A nanobody against a bacterial 1,4-alpha-glucan branching enzyme

Target, bacterial 1,4-alpha-glucan branching enzyme (possibly a single domain of it): MSQQNRPVRGDHPYEQEITSTDEHEERAGRSLITTDHDVIRRWAEERQARPSTVPGTEHDGRAGVLRFDFPGYGGGDLEEISWDDWFRTFDERGLNFIYQEHRKDGKPSNFFRLENPDREDA
Starting nanobody: QVQLQESGGGLVQAGGSLRLSCAASGQTFSINAMGWFRQAPGKEREFVALIVWREGGTYYADSVQGRFTISRDNAETTVYLQMNSLKPEDTAVYYCAAILNSSSSRRGAYDYWGQGTQVTVSS

Computed backbone of the complex, before any changes:
Amino acid sequence: MSQQNRPVRGDHPYEQEITSTDEHEERAGRSLITTDHDVIRRWAEERQARPSTVPGTEHDGRAGVLRFDFPGYGGGDLEEISWDDWFRTFDERGLNFIYQEHRKDGKPSNFFRLENPDREDA
Amino acid sequence: QVQLQESGGGLVQAGGSLRLSCAASGQTFSINAMGWFRQAPGKEREFVALIVWREGGTYYADSVQGRFTISRDNAETTVYLQMNSLKPEDTAVYYCAAILNSSSSRRGAYDYWGQGTQVTVSS
């Protein structure tokens, strides 16, 4: 029934791991890490961000470089995709989602970064 | 805050090779990906290749797959585009572009662009 989350991969001594939407940051400004789809989707939707990919990077019928399209001044060149497609690529690539809920001043943060812990040149 | 400088363009006969370079300077720690676009006269700018730092991976337009290779220097924020088996259709101005970490981009996928370098492939 539910989407089964894969574990966070790699050694992350500086990140607080979040495994469900019921877990909260220890403090404002904390760097967080998750692979949980509901956590990621909630974080993005609270910021009115849309799941997207960089145009031209699609390969083998899959989304390419994953991004979020946050509200802004004008049209971006990001290609909006479905959450199913976004998470398919996210999971197939074994990515971690590193993010922040609030800046140190307590205001919401749009910071996120995708990470492949097995990268040779990372 | 980031500047991109292309080099390596020039005139080459069909079937030949060129290697483009793009050196990034300034606040390069914020770069997550760098890549190449090209624009021929009277045509829209088109995606060529992209290499991604933390997420990893290389990506290519179908028209260059197997002929072009993007790579980067481990020690510096410099990317290269090795262009082999060049065709007259590859003639264009080639632009380097960079993607910063995602939280700052409000205007599109690419945050910085270079000035371009001309590649001309004669038949």

The enzyme introduces branch points into glycogen. Numbering is sequential along each chain. The site combines strand residues (R50, L66, R67, D69 and F112 to E115), R93 on a helix, and loops that include V54 to T57, the glycine-rich stretch G72 to G76, and D77 and L78. It is rich in arginine, with a few acids and several greasy patches. In the starting model, the nanobody's CDR2 lay near the target's R93, R113 and N116, while its CDR3 reached F111, F112, V54 and D77. Every structure and every verdict on binding here was computed; nothing was measured at the bench.

1. The first variant carried A109R in CDR3, and the modelled interaction became much weaker. A109 had rested against the target's V54 and L78, with its backbone hydrogen-bonded to D77. With arginine there, the prediction no longer placed the nanobody with any confidence. A long, charged side chain is probably a poor replacement for a small one beside V54 and L78. The starting design remained the reference.

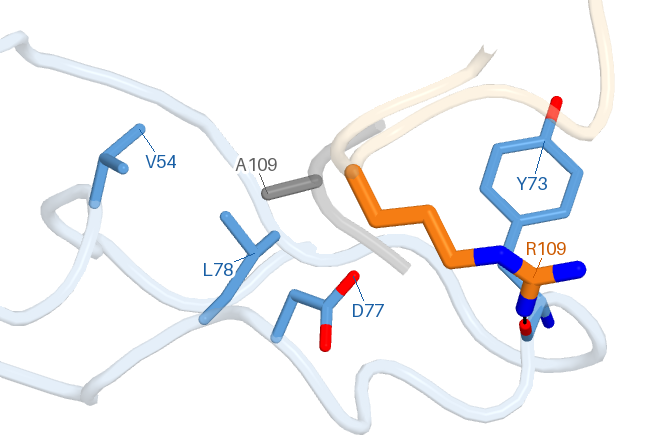
Close-up of A109R, with the old side chain in gray, the new one in orange and the target's V54, Y73, D77 and L78 in blue. Dashes in these pictures mark polar contacts in a single prediction; some don't hold up in repeat predictions, and the text doesn't count them.

2. R54Y/A109R paired a CDR2 substitution with the same CDR3 one, and the predicted interaction was again much weaker than the reference's. The binder's R54 had packed on the target's R113 despite their like charges, and had paired backbone to backbone with N116. Neither new residue was confidently placed. Since A109R alone had done as badly, this variant says little about Y54. The reference stayed as it was.

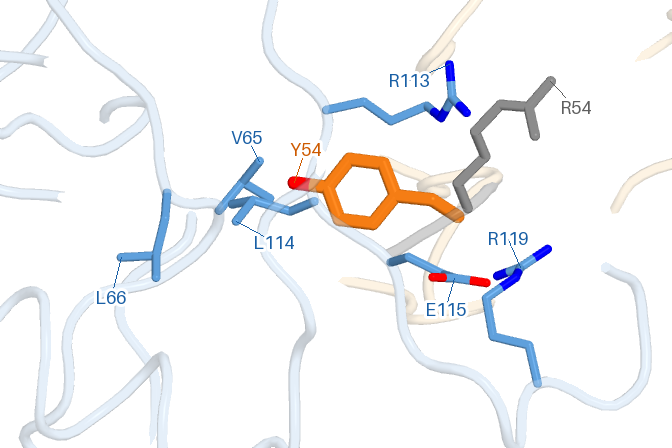
Close-up of R54Y, the variant laid onto the earlier design's pose, with the target's V65, L66, R113, L114, E115 and R119.

3. S102G, a single substitution in CDR3, made the modelled interaction stronger. The S102 side chain had hydrogen-bonded to the backbone of the target's F112 and packed on that residue. G102 instead paired with F112 backbone to backbone and added a backbone hydrogen bond to R67. Nearby, the binder's R54 and E55 came to pack on E115, and its S103 on F70. Losing the side chain may have let the two backbones come together. S102G was carried forward in the new reference.

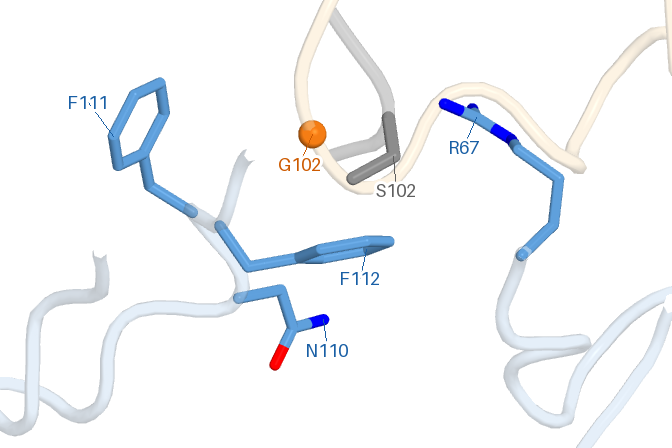
Close-up of S102G, with the target's R67, N110, F111 and F112.

4. G57A/R106H joined a CDR2 and a CDR3 substitution, and the predicted interaction became much weaker. G57 had only brushed the target's R93, and A57 lost even that. R106 had packed on and hydrogen-bonded to Y73; H106 kept only the packing. The whole pose shifted: the binder's R54 lost R113, E115 and N116, while its E55 moved onto R119 and its D111 formed a salt bridge with R67. Which substitution caused the shift cannot be told. The S102G design remained the reference.

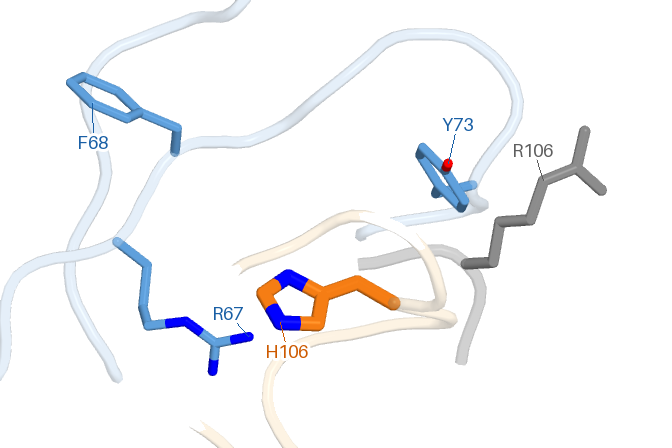
Close-up of R106H, with the target's R67, F68 and Y73.

5. With E55N/G102Q, the modelled interaction was much weaker. In the reference, E55 of CDR2 made a backbone hydrogen bond to the target's R93 and packed on L114 and E115, while G102 held its backbone links to R67 and F112. Neither replacement was confidently placed. Asparagine removes a negative charge near R93, and glutamine puts a side chain back at 102; either could have hurt. The reference did not change.

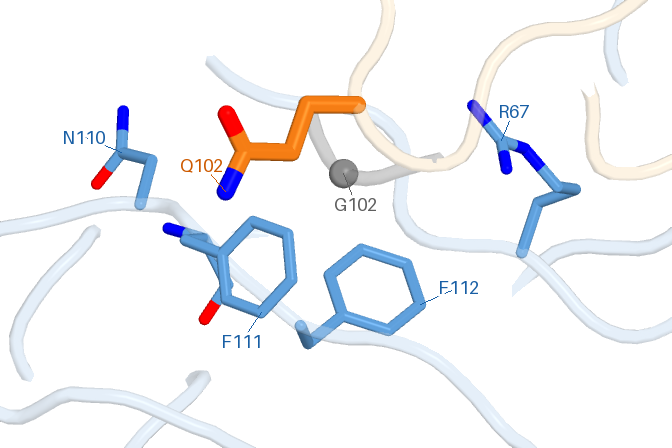
Close-up of G102Q, the variant laid onto the earlier design's pose, with the target's R67, N110, F111 and F112.

6. L50K/S105M also left the predicted interaction much weaker. L50, in CDR2, had lightly touched the target's T57 and V65, and the S105 side chain in CDR3 had hydrogen-bonded to the backbone of F70. The model gave no dependable placement for either new residue. Methionine cannot replace the serine's side-chain hydrogen bond, which may be part of the cost, but the two effects are not separated. The reference was kept.

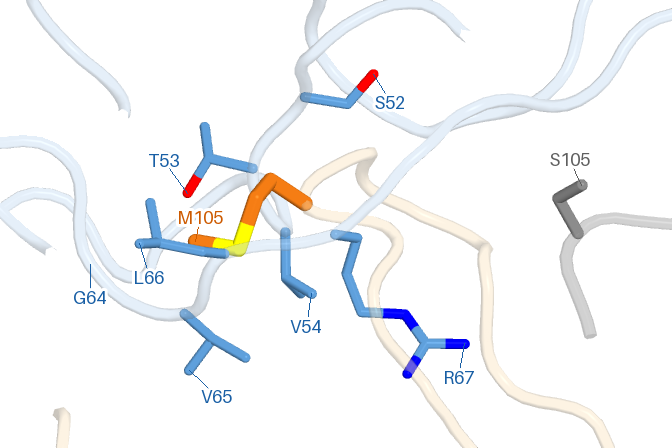
Close-up of S105M, the variant laid onto the earlier design's pose, with the target's S52, T53, V54, G64, V65, L66 and R67.

7. E55K/R106W returned to two positions already altered, and the modelled interaction was much weaker. E55 still had its backbone bond to the target's R93 and its packing on L114 and E115; R106 still packed on and hydrogen-bonded to Y73. Confidence in the pose was lost. Lysine reverses the charge near R93, a likely source of repulsion, though R106W may have contributed. The reference stood.

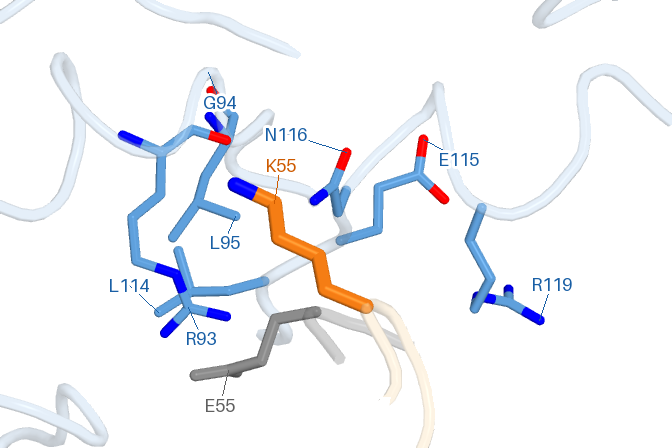
Close-up of E55K, the variant laid onto the earlier design's pose, with the target's R93, G94, L95, L114, E115, N116 and R119.

8. R54Y/I99M made the predicted interaction stronger. The binder's R54 had a salt bridge with the target's E115, but also sat close to the like-charged R113 and R119. Y54 gave up the salt bridge while still packing on R113 and pairing with the backbone of N116. In CDR3, I99 had packed on V54; M99 reached both V54 and R67. Relief from crowded positive charge is a plausible reason, but the two substitutions came together and share the credit. Both joined S102G in the new reference.

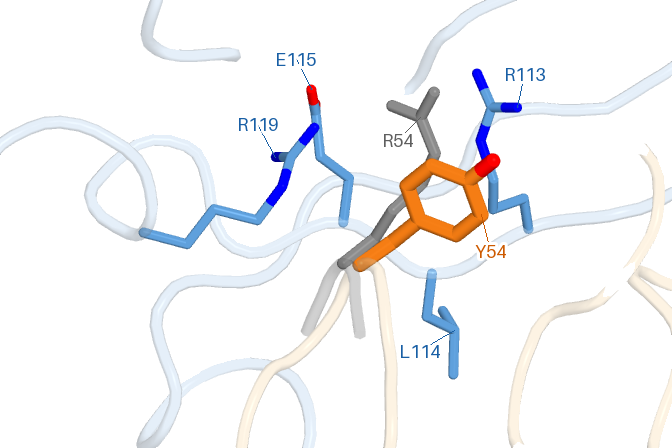
Close-up of R54Y, with the target's R113, L114, E115 and R119.

9. W53I/A109R, set on this new background, gave a weaker modelled interaction. W53 of CDR2 had barely met the target's R119, and I53 met nothing steadily. R109 still packed on L78 but lost the backbone hydrogen bond to D77, while the binder's S103 picked up packing on F111. The lost bond to D77 may account for some of the decline. The reference was unchanged.

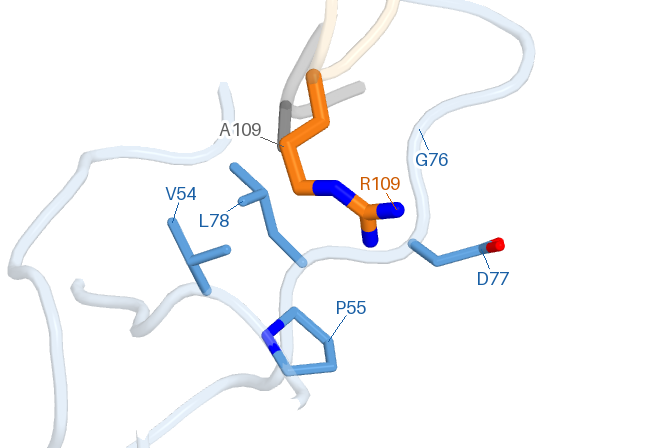
Close-up of A109R, with the target's V54, P55, G76, D77 and L78.

10. S103D/A109R gave a much weaker predicted interaction. S103, in CDR3, had only grazed the target's N110, whereas A109 held D77 through its backbone and packed on L78. Neither new side chain settled into a trustworthy position. The arginine is the likelier culprit given its record, but this pair alone cannot show it. The reference was retained.

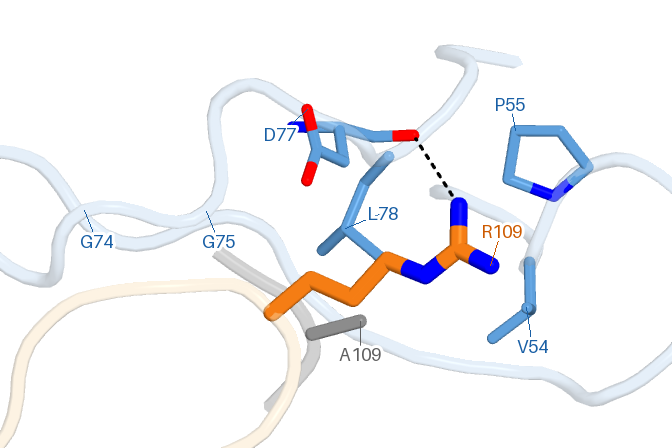
Close-up of A109R, with the target's V54, P55, G74, G75, D77 and L78.

11. In E55M/Y110F, the modelled interaction again became much weaker. E55 had packed on the target's L95 and L114, and Y110 of CDR3 had only skimmed V54 and D77. Confident placement disappeared for both. Methionine could suit the two leucines but carries no charge to offer nearby R93, which may matter more. The effect of Y110F remains unknown, and the reference held.

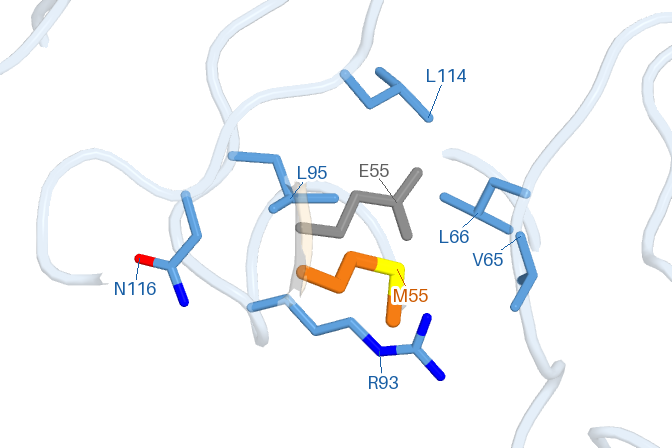
Close-up of E55M, the variant laid onto the earlier design's pose, with the target's V65, L66, R93, L95, L114 and N116.

12. Y59L, a lone CDR2 substitution, made the predicted interaction much weaker. Y59 had packed on the target's T57 and V65; L59 had no reliable placement. Leucine is greasy enough for V65, so the loss probably reflects the missing aromatic ring, hydroxyl or both. The reference kept its tyrosine.

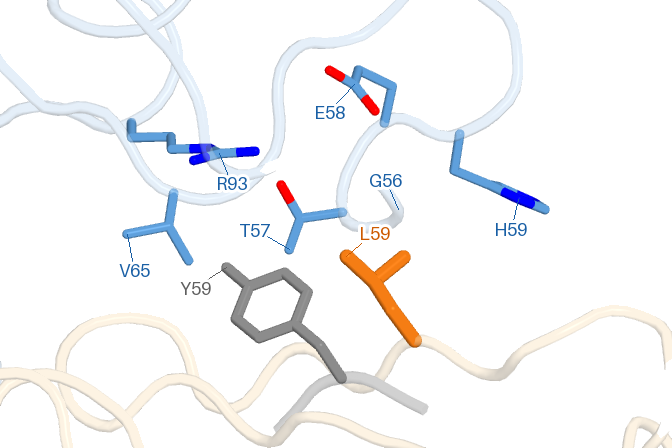
Close-up of Y59L, with the target's G56, T57, E58, H59, V65 and R93.

13. S103D on its own left the modelled interaction about as strong as before. The serine's faint touch on the target's N110 became real packing by D103, with no clear benefit. A small polar residue had given way to another polar one beside a polar neighbour, which may be why so little changed. The reference stayed with S103.

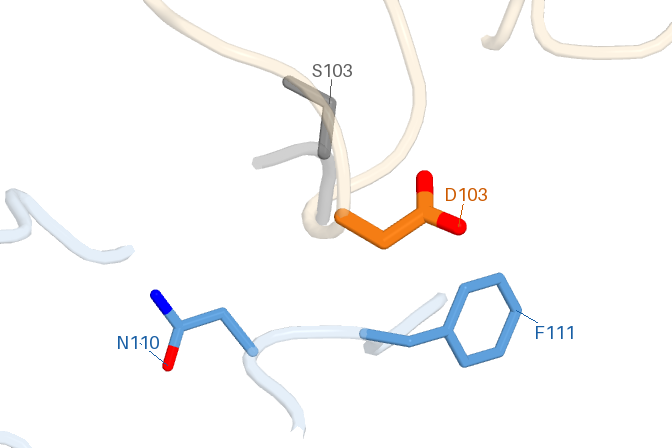
Close-up of S103D, with the target's N110 and F111.

14. A109R, now alone on the improved background, made the predicted interaction much weaker. R109 packed on the target's P55, D77 and L78, more residues than the alanine had packed on, but the backbone hydrogen bond to D77 was gone. Extra packing evidently did not compensate, perhaps because the larger side chain disturbed that backbone contact. The reference kept A109.

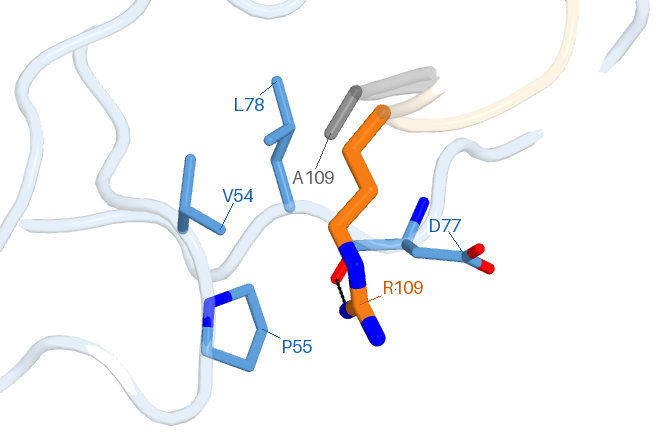
Close-up of A109R, with the target's V54, P55, D77 and L78.

15. N101I/G108Q, both in CDR3, made the modelled interaction stronger. N101 had packed on the target's F111 and R113, and I101 kept only R113. G108 had grazed Y73 and D77; Q108 grazed R67, G75 and D77. Elsewhere, the binder's R107 gained a salt bridge with D69 and packing on G72, and its F47 packed on T57. Against that, M99 and L100 lost contacts with R67, and A109 lost L78. The new pairing of opposite charges may explain the gain, though neither substitution can claim it. Both entered the reference.

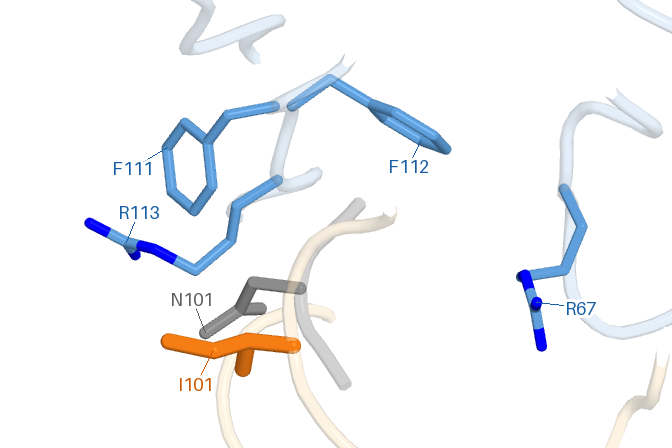
Close-up of N101I, with the target's R67, F111, F112 and R113.

16. Y59F/S104D gave a weaker modelled interaction. Y59 had packed on the target's T57, H59, G64, V65 and R93 and hydrogen-bonded to R93. F59 kept the first four but lost both contacts with R93. S104 had touched nothing steadily, and D104 only brushed F70 and N110. The missing hydroxyl is the likely reason, with S104D an unresolved partner. The reference was unaltered.

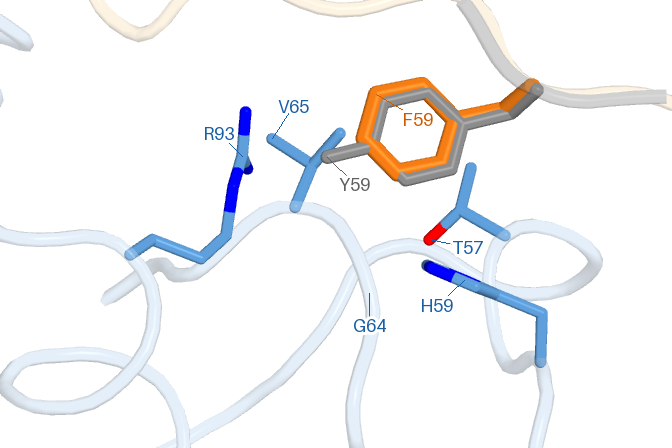
Close-up of Y59F, with the target's T57, H59, G64, V65 and R93.

17. I101N/S103G restored the original asparagine at 101 and changed its neighbour, leaving the predicted interaction about the same. N101 packed on the target's F111 as well as R113. G103 exchanged its packing on F70 for a backbone pairing with N110. The binder's E55 gained a salt bridge with R93, while Y59 lost its hydrogen bond to that residue. Gains and losses seem to have balanced. The reference kept I101 and S103.

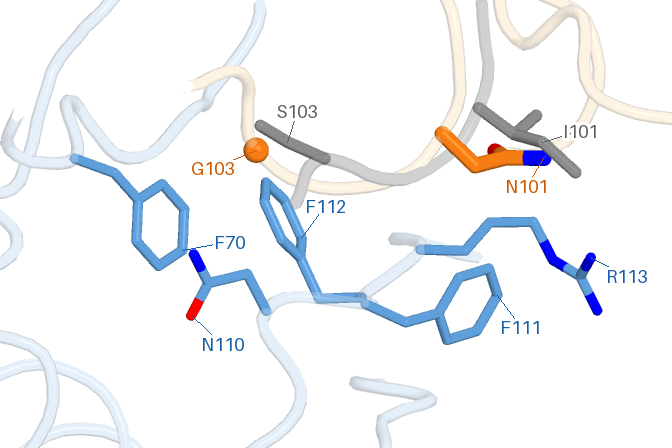
Close-up of I101N and S103G, with the target's F70, N110, F111, F112 and R113.

18. Y59S/Q108N made the modelled interaction much weaker. S59 merely grazed the target's G56, losing everything Y59 had held, and N108 touched only R67. The pose moved: the binder's F47 left G56 and T57, and Y54 left R113. New contacts from T28, N32 and L50 did not make up for this. Serine is probably too small to fill the tyrosine's place, although Q108N was also present. The reference was again retained.

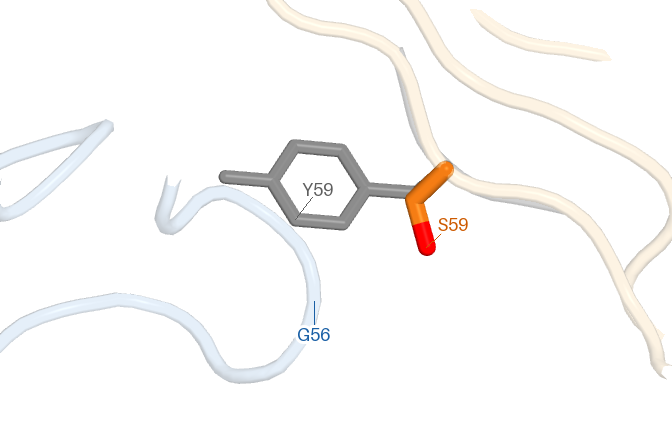
Close-up of Y59S, the old binder laid onto the new pose, with the target's G56.

The best design overall was therefore the reference set by N101I/G108Q, which carries R54Y, I99M, N101I, S102G and G108Q. Its modelled interaction is much stronger than the starting nanobody's, and its predicted interface is confident.

Final nanobody: QVQLQESGGGLVQAGGSLRLSCAASGQTFSINAMGWFRQAPGKEREFVALIVWYEGGTYYADSVQGRFTISRDNAETTVYLQMNSLKPEDTAVYYCAAMLIGSSSRRQAYDYWGQGTQVTVSS

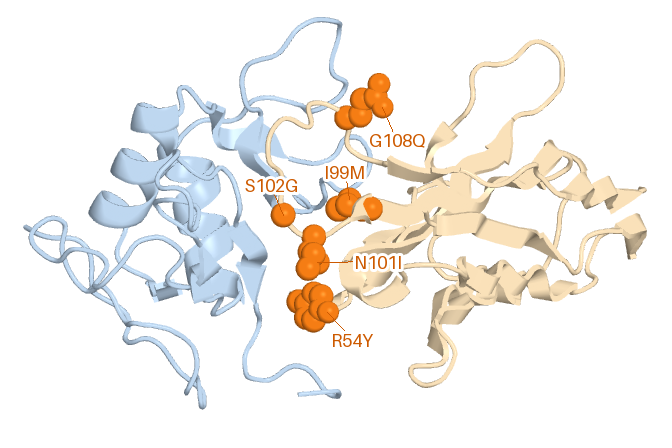
The whole final complex, with the target in pale blue, the binder in pale orange and the side chains that differ from the start as orange spheres.

What this target wants from a binder, as far as the predictions favor anything, begins with a tyrosine at binder position 59. It lies across the target's T57, H59, G64 and V65 and hydrogen-bonds to R93. Leucine alone was much weaker, and phenylalanine and serine also lost ground, each alongside another substitution. Position 109 should stay small: arginine lost out in every background, including twice on its own, so bulk and charge are best avoided near V54, D77 and L78.

Position 55 appears to need its acid near the target's R93. Asparagine, lysine and methionine all went with much weaker predictions, though never in isolation. Glycine at 102 is favored by a clean single substitution, and its backbone pairs with F112. At 54, tyrosine looks preferable to arginine beside R113 and R119, but its gain was shared with I99M.

Opposite charges are worth keeping where the model pairs them: the binder's R107 with D69, and its R72 with D121. Neither arginine was varied, so their importance is inferred from contacts alone. Position 103 looks tolerant, and isoleucine at 101 has no proven edge over asparagine. Overall, the predictions favor an aromatic anchor, a well-placed acid and close backbone pairing, and they warn against adding positive charge to a surface already rich in arginine.